# Mutating a nanobody against a bacterial AIG2-like domain

The target was a bacterial gamma-glutamylcyclotransferase AIG2-like domain-containing protein; the sequence used may be just one domain of it.

Target sequence: MNTELLFSYGTLRLPEVQRNTFGRELDGRPDAIIGYDLDYVTITDPEVVALSGSDRHPILRPSAAPDAAVSGTVFAISTAELAAADDYEVDAYRRISVPLRSGARAWVYVFAE

Starting nanobody (VHH): QVQLQESGGGLVQPGGSLRLSCSASGSIFRHAIMGWYRQALGKQRELVANIFSYGDTDYIDSVKGRFTISRDNAKNMVYLQMNSLKPEDTAVYFCNAERGILASPLGPADYWGQGTQVTVSS

This is the structural model for those sequences.
């Protein structure tokens, strides 16, 4: 199976969430997304608000600032595990490929405007 | 609106059995960690059992071998089979769903039912 990199700045870093999403705990390494700023948008979709507990949801916006970065954790997972994460995540989010400070590229879920 | 509804509580003699049920909306139930918590009079709410979306279960030591948590994903139901009940099991039992968005920095949210009373006669 091919190895995929998945980046998280929040919920996926919790071992209980990892167990629930993948059936195992993951090994993570600190890293950062480069070339983006983390921003928030207001979402009114009742299902998304109910599942998140908030009407404020993260979105990544490209940034030209030389030090633009979003800190988080990167995990190595299988292609099958990436499919499981896609199934877990709500439809309002989509997966994009982003460059990391370490030089690798990783997947991250972002709100789909 | 979050909709978790417990049923199956009641009065039972020591050594007896009860089966608690919890129905949840499909959007909450899908991929949720489902659980049962209990709160005895004058005490803090405590975990009893969790069941993960993949079927793994965790129990507190005091109920291992006596209680069984299960889920029916087709019916969006979670159950707690309680056998060999003891007076110390007397409490309000709450269904819990823990569900979040992987992209969110806020961590998962907890959703609670109204609770169902279980009384094991003294």
């Amino acid at each position: 199976m091919n190895t995929e990199l998945l980046f998280s700045y929040g919920t996926l870093r919790l071992p209980e969430v990892q167990r629930n999403t993948f059936g195992r705990e993951l090994d993570g390494r600190p890293d950062a997304i480069i070339g983006y700023d983390l921003d928030y948008v207001t979402i009114t979709d009742p299902e998304v608000v109910a599942l998140s507990g908030s009407d404020r949801h993260p979105i990544l916006r490209p940034s030209a600032a030389p030090d633009a970065a979003v800190s988080g954790t990167v995990f190595a997972i299988s292609t099958a595990e990436l499919a499981a994460a896609d199934d877990y995540e709500v439809d309002a989010y989509r997966r994009i490929s982003v460059p990391l400070r370490s030089g690798a590229r990783a997947w991250v879920y972002v709100f789909a405007e | 609106q979050v909709q978790l509804q417990e049923s199956g509580g009641g009065l039972v003699q020591p050594g007896g059995s009860l089966r608690l049920s919890c129905s949840a909306s499909g959007s909450i139930f899908r991929h949720a960690i489902m659980g049962w918590y209990r709160q005895a009079l004058g005490k803090q709410r405590e975990l009893v059992a969790n069941i993960f979306s993949y079927g793994d279960t965790d129990y507190i030591d005091s109920v291992k071998g006596r209680f069984t948590i299960s889920r029916d994903n087709a019916k969006n139901m979670v159950y707690l089979q309680m056998n060999s009940l003891k007076p110390e099991d007397t409490a309000v039992y709450f269904c819990n769903a823990e569900r979040g968005i992987l992209a969110s920095p806020l961590g998962p949210a907890d959703y609670w039912g109204q609770g169902t009373q279980v009384t094991v006669s003294s």

The target's site combined helical residues (Thr11, Leu12, Glu16, Arg19 to Phe22, Leu51, Asp87, Tyr88), a loop carrying Glu89 and Val90, and strand residues Pro58, Tyr93 and Tyr109. Numbering is sequential along each chain, not an antibody scheme.

All structures and binding effects here were computed, not measured in experiments. Each mutant was made from and compared with the reference, meaning the best design so far, initially the starting nanobody. Mutations are always in the nanobody, and the target's residues are identified as such.

## Tyr54Trp and Gly100Asn

Predicted affinity fell with Tyr54Trp and Gly100Asn. In CDR2, Tyr54 had rested against target Asn20, Thr21 and Phe22, while the backbone of CDR3's Gly100 hydrogen-bonded to target Tyr88. Both replacements added bulk, but the mutant could not be placed reliably, leaving the cause open.

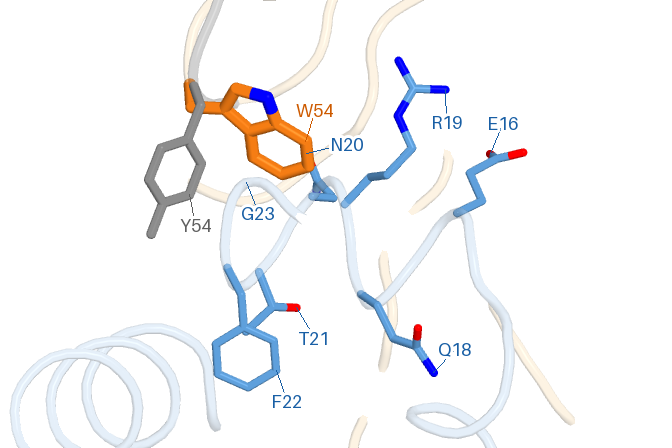
Tyr54Trp overlaid on the reference pose near target Asn20, Thr21 and Phe22, with the old side chain gray, the new one orange and target residues blue. Only one of the repeated predictions is pictured each time, with dashes for its possible hydrogen bonds; only those that persist from model to model count as bonds in the text.

## Arg30Lys and Ile101Phe

Arg30Lys with Ile101Phe left predicted affinity about level, and the reference stayed. In CDR1, lysine lost arginine's salt bridge to target Asp87. Phe101 kept isoleucine's contacts with target Thr11, Ser52, Val90 and Tyr93 and also reached His57. A loss and a gain may have cancelled.

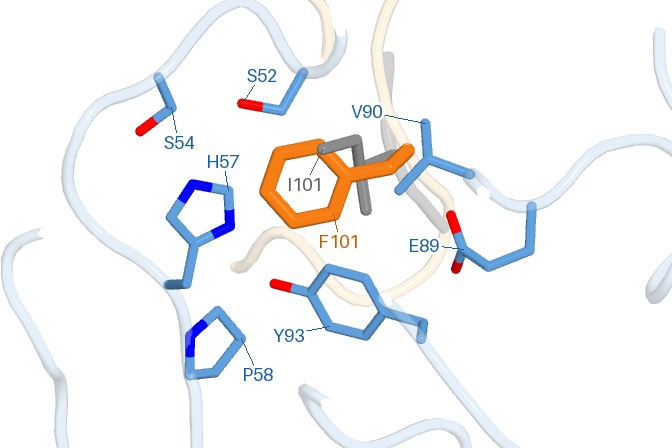
Ile101Phe among target Ser52, His57, Val90 and Tyr93.

## Ser53Thr and Ser104Glu

Combining Ser53Thr and Ser104Glu sent predicted affinity sharply down. Ser53 had hydrogen-bonded to target Asn20, and Ser104's backbone to target Thr11. No trustworthy pose emerged, though branching or a partly buried charge could have disturbed these close approaches.

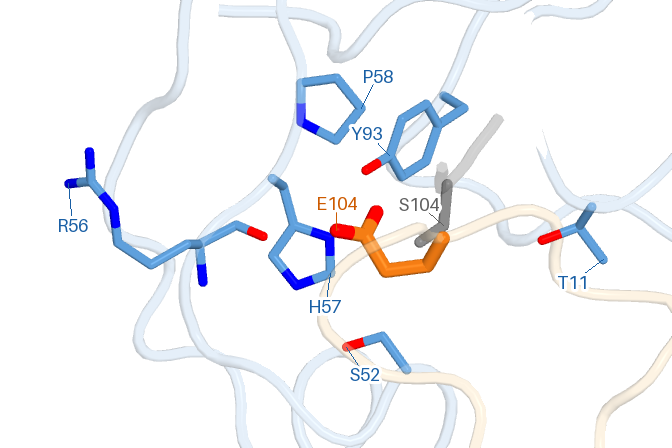
Ser104Glu overlaid on the reference pose near target Thr11, Arg56 and Pro58.

## Ser27Trp, Ile101Phe and Gly107His

With Ser27Trp, Ile101Phe and Gly107His, predicted affinity dropped. Ser27 had only grazed target Glu47 and Leu51, and Gly107 target Thr11 and Leu14. The mutant's placement was uncertain. Since Phe101 had appeared in a neutral mutant, the other two rings were likelier suspects.

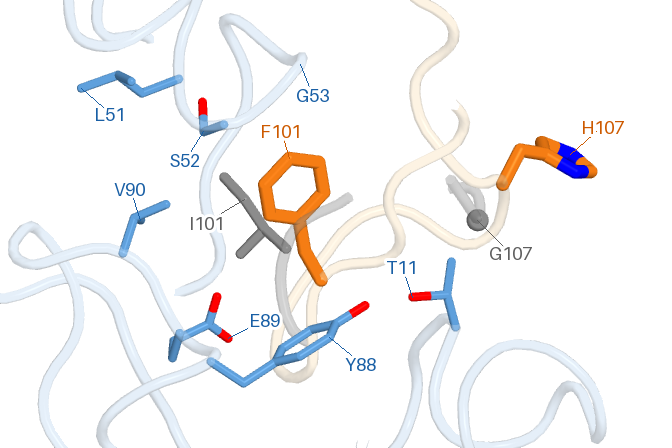
Ile101Phe and Gly107His with target Thr11, Leu51, Ser52 and Val90.

## Asp56Asn and Asp58Ser

Asp56Asn plus Asp58Ser lowered predicted affinity. Both CDR2 aspartates had faced target Arg19, Asp56 loosely and Asp58 through a salt bridge. The binding mode was unresolved, but removing negative charge beside an arginine was a plausible cost.

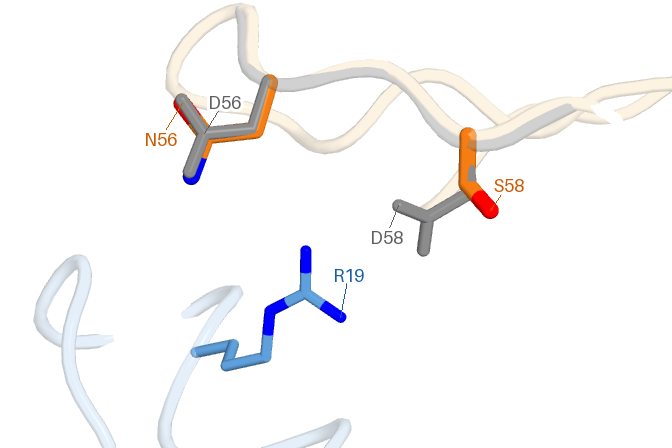
Asp56Asn and Asp58Ser overlaid on the reference pose beside target Arg19.

## Tyr54Leu and Gly100Asn

Predicted affinity rose sharply with Tyr54Leu and Gly100Asn, and this mutant became the reference. Leu54 gave up tyrosine's contacts with target Asn20 and Thr21 but kept Phe22. Asn100 filled space glycine had left, touching target Val17 and hydrogen-bonding to Thr11 and Tyr88. The nanobody's Asp56 gained a salt bridge to target Arg19, while His31 and Arg99 each lost a hydrogen bond.

The first mutant also carried Asn100, so in that background leucine clearly beat tryptophan, perhaps because a compact aliphatic group fitted better beside target Phe22.

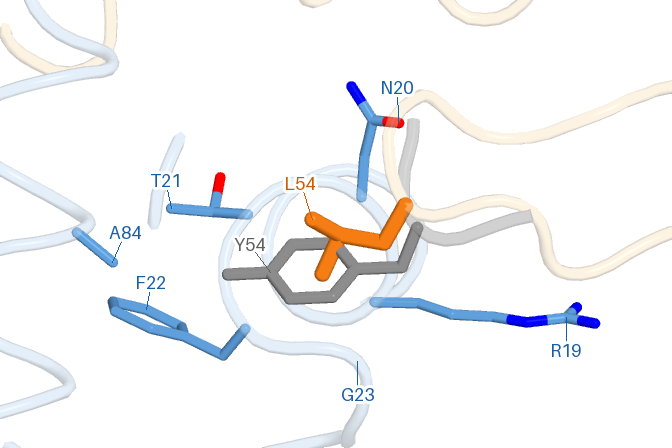
Tyr54Leu beside target Asn20, Thr21 and Phe22.

## Phe52His and Arg99Trp

A large fall in predicted affinity followed Phe52His and Arg99Trp. Phe52 had lain against target Arg19 and Asn20, and Arg99 against target Leu51. One ring became more polar and a flexible chain became rigid, but without a dependable pose neither could be singled out.

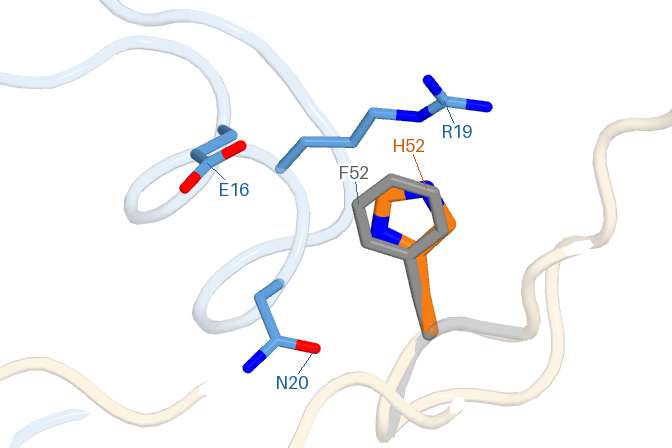
Phe52His overlaid on the reference pose near target Glu16, Arg19 and Asn20.

## Asn100Asp, Leu102Asp and Pro105His

Asn100Asp, Leu102Asp and Pro105His together cut predicted affinity heavily. Asn100 had contacted target Thr11, Val17 and Tyr88; Leu102 sat among target Leu12, Ala85, Tyr88 and Glu89; Pro105 met target Tyr40 and Pro58. No convincing complex was found. Burying carboxylates in a partly nonpolar, already acidic site was probably expensive.

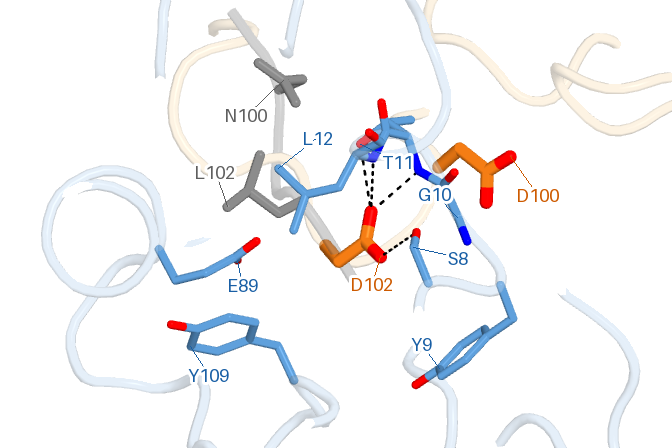
Leu102Asp and Asn100Asp with target Thr11, Leu12, Glu89 and Tyr109.

## Ala32Ser, Asn100Tyr and Leu102Met

Ala32Ser, Asn100Tyr and Leu102Met raised predicted affinity, and all were carried forward. Tyr100 exchanged asparagine's side-chain hydrogen bonds for one to target Glu16 and spread over target Thr11, Leu14 and Val17. Met102 retained leucine's neighbours and extended to target Tyr109. Position 32 still just brushed target Asn20. Fuller packing by CDR3 seemed the likeliest explanation, though no mutation was tested alone.

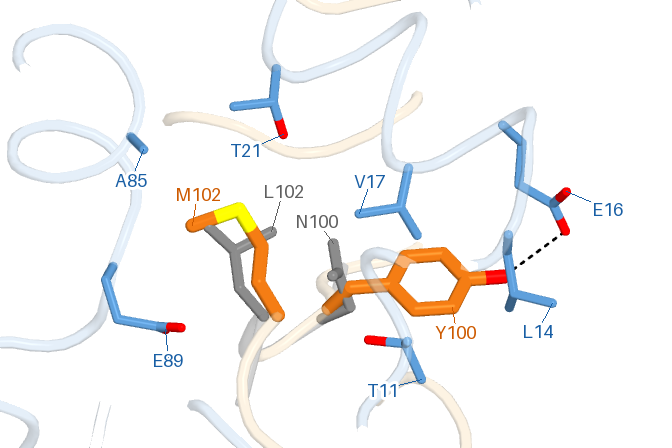
Leu102Met and Asn100Tyr among target Thr11, Leu14, Glu16, Val17 and Ala85.

## Ser32Gly, Pro105Val and Pro108Gln

Predicted affinity plunged with Ser32Gly, Pro105Val and Pro108Gln. Pro105 had fitted against target Gly10, Tyr40 and Pro58, whereas valine made only glancing contacts. Gly32 and Gln108 touched little, and Ser104 lost a hydrogen bond to target Thr11. Removing both prolines may have loosened CDR3.

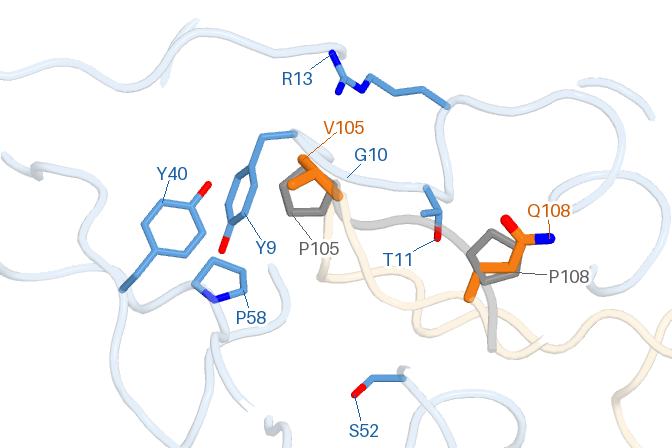
Pro105Val and Pro108Gln with target Gly10, Tyr40, Ser52 and Pro58.

## Ala103Trp and Tyr111Arg

The Ala103Trp, Tyr111Arg mutant showed a fall in predicted affinity. Trp103 still met target Tyr93 and Tyr109 but lost alanine's backbone hydrogen bond to target Glu89. Arg111 lacked tyrosine's bond to the target's Ala50 backbone. Ile101 and Ser104 also lost contacts, suggesting that the indole displaced the loop.

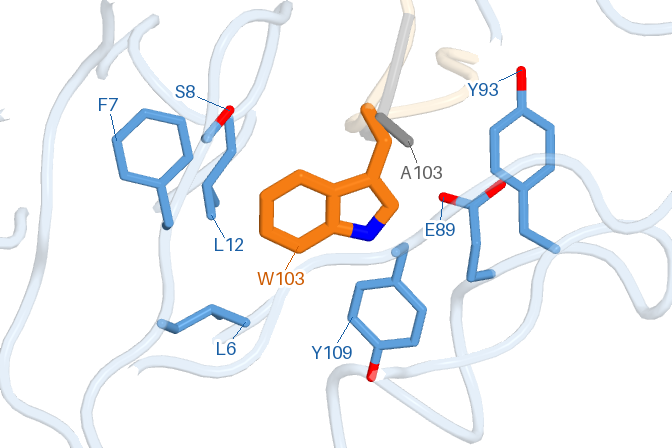
Ala103Trp near target Glu89, Tyr93 and Tyr109.

## Ser53Gln and Glu98Arg

Ser53Gln with Glu98Arg brought a rise in predicted affinity and gave a new reference. Glu98 had no stable partner, and in the starting design had sat near the like-charged target Glu16. Arg98 formed a salt bridge with that glutamate. Gln53 traded one of serine's hydrogen bonds to target Asn20 for packing, and Gly107 gained a backbone bond to target Ser52. The charge reversal plausibly helped, although it was not isolated.

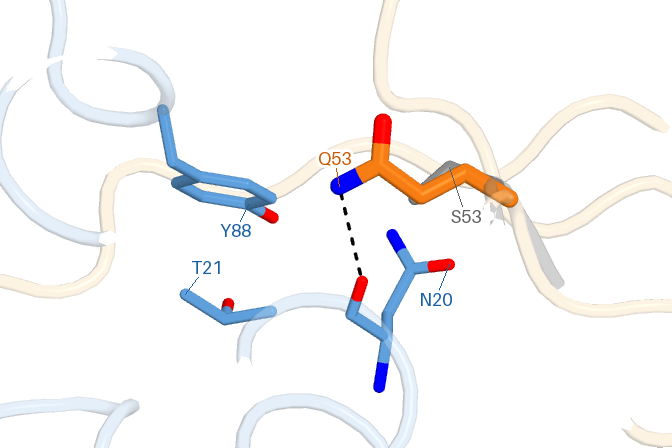
Ser53Gln beside target Asn20, Thr21 and Tyr88.

## Arg98Met and Ile101Thr

Predicted affinity declined with Arg98Met and Ile101Thr. Methionine could not keep the salt bridge to target Glu16. Ile101 had nestled among target Val48, Leu51, Val90 and Tyr93, and the smaller, polar threonine retained only Tyr93 of these. Either loss could have mattered.

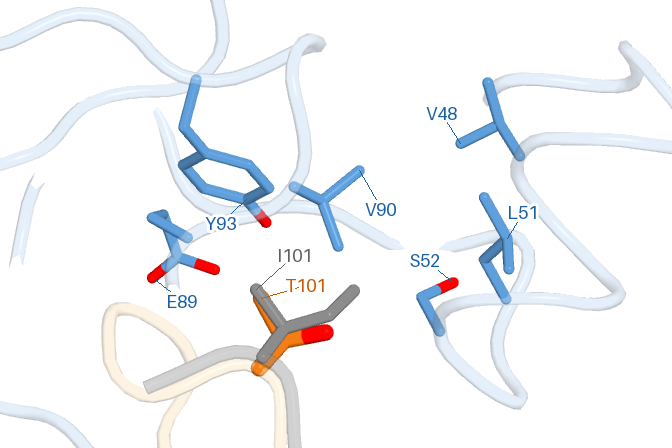
Ile101Thr among target Val48, Leu51, Val90 and Tyr93.

## Asp58Asn, Tyr100Glu and Tyr111His

Asp58Asn, Tyr100Glu and Tyr111His reduced predicted affinity steeply. The resulting pose was too uncertain to read. Still, Asn58 lacked the charge that paired with target Arg19, and Glu100 put an acid where tyrosine had bonded to target Glu16, probably causing repulsion. Tyr111 had by then been only marginally involved.

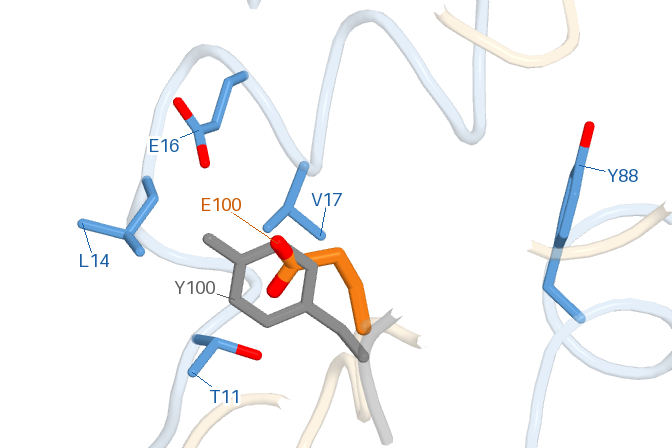
Tyr100Glu near target Thr11, Leu14, Glu16 and Val17.

## Asp58Trp and Met102Gln

After Asp58Trp and Met102Gln, predicted affinity was much lower. Trp58 found no lasting contact to replace the salt bridge with target Arg19. Gln102 hydrogen-bonded to the target's Ala85 backbone but lost methionine's packing against Ala85, Glu89 and Tyr109, apparently a poor trade. Arg98's salt bridge disappeared too.

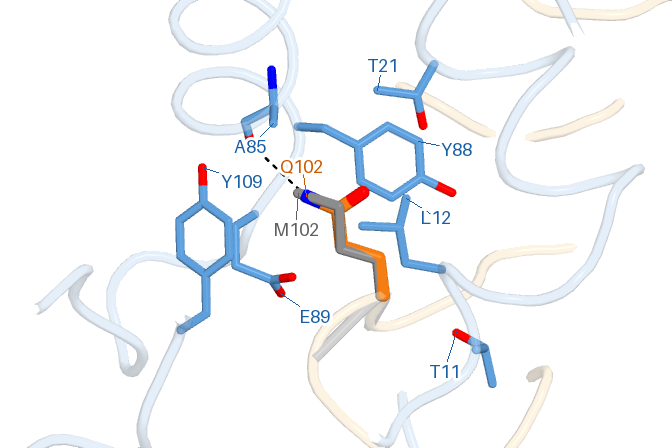
Met102Gln among target Leu12, Ala85, Tyr88 and Tyr109.

## Leu54Phe and Ile101Tyr

Leu54Phe and Ile101Tyr produced a large drop in predicted affinity. Phe54 merely skimmed target Phe22, where leucine had been snug. Tyr101 hydrogen-bonded to the target's Leu51 backbone but lost packing with Val48, Leu51 and Tyr93, and Arg98 parted from target Glu16. Phenylalanine had earlier seemed tolerated at 101, so an aromatic ring there was not necessarily the problem.

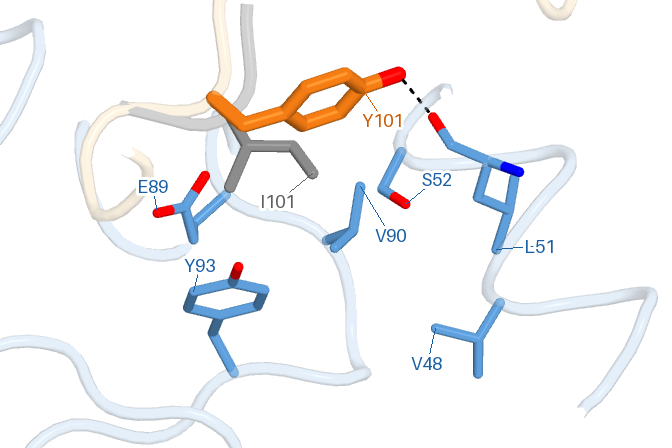
Ile101Tyr among target Leu51, Ser52, Val90 and Tyr93.

## Ile33Gln, Phe52Asn and Met102Tyr

Predicted affinity fell a long way with Ile33Gln, Phe52Asn and Met102Tyr. Ile33 and Phe52 had covered target Glu16 and Asn20, and neither polar replacement held a contact. Tyr102 reached target Val17 and Thr21 but lost the backbone bond to target Leu12. The nanobody shifted, and His31 and Gln53 lost backbone bonds to target Asn20, so the damage probably spread beyond the mutated positions.

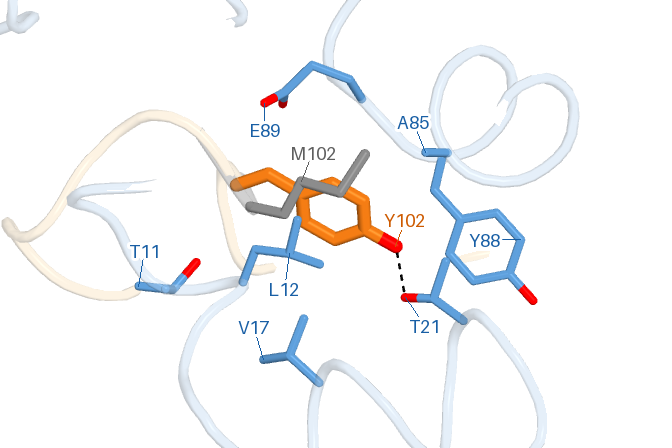
Met102Tyr among target Leu12, Val17, Thr21 and Tyr88.

## Phe52Pro, Thr57Gly and Pro105Ser

With Phe52Pro, Thr57Gly and Pro105Ser, predicted affinity dropped sharply. Pro52 kept only target Asn20, Gly57 lost a faint contact with target Arg19, and Ser105 hardly engaged target Tyr9, Gly10 and Pro58, which proline had covered. The salt bridges from Asp56, Asp58 and Arg98 vanished, possibly because the loops changed shape.

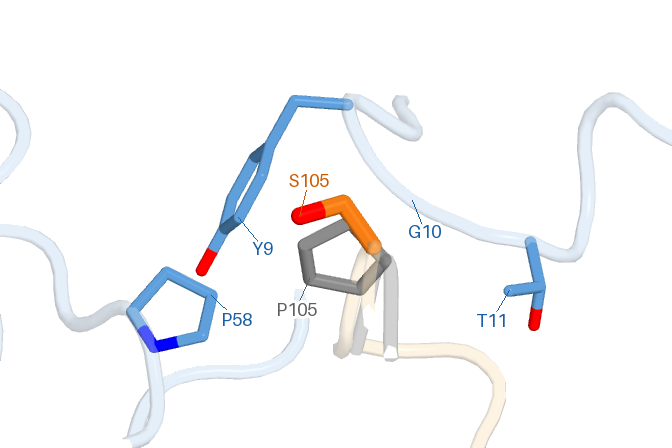
Pro105Ser near target Tyr9, Gly10, Thr11 and Pro58.

## The resulting design

The best design was the reference established by Ser53Gln and Glu98Arg, which also carried Ala32Ser, Tyr54Leu, Gly100Tyr and Leu102Met. Its predicted affinity was far above the starting nanobody's, and its interface was modelled with confidence.

Final sequence: QVQLQESGGGLVQPGGSLRLSCSASGSIFRHSIMGWYRQALGKQRELVANIFQLGDTDYIDSVKGRFTISRDNAKNMVYLQMNSLKPEDTAVYFCNARRYIMASPLGPADYWGQGTQVTVSS

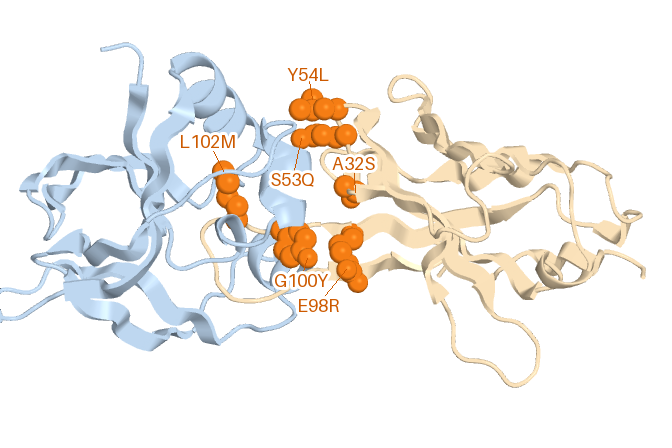
The final complex, with the target pale blue, the nanobody pale orange and side chains differing from the start as orange spheres.

## What this target wants

The predictions favored a CDR3 that combined nonpolar packing with backbone hydrogen bonds to target Thr11, Leu12 and Glu89. That meant Tyr100 over target Leu14 and Val17, a hydrophobe such as Ile101 beside target Val90 and Tyr93, and flexible Met102 between target Leu12 and Tyr88. Small residues at 103 and 104, followed by Pro105, completed the fit.

Around this core, they favored complementary charges: Arg30 for target Asp87, Asp56 and Asp58 for target Arg19, and Arg98 for target Glu16. His31 and Gln53 hydrogen-bonded to target Asn20, Ile33 and Phe52 covered it, and compact Leu54 met target Phe22.

Most mutations were tested only in combination, so the cautions are inferences. The predictions argued against acids at 100, 102 or 104, polar replacements at 33, 52, 101 or 102, large rings at 54 or 103, and giving up Asp58 or Pro105.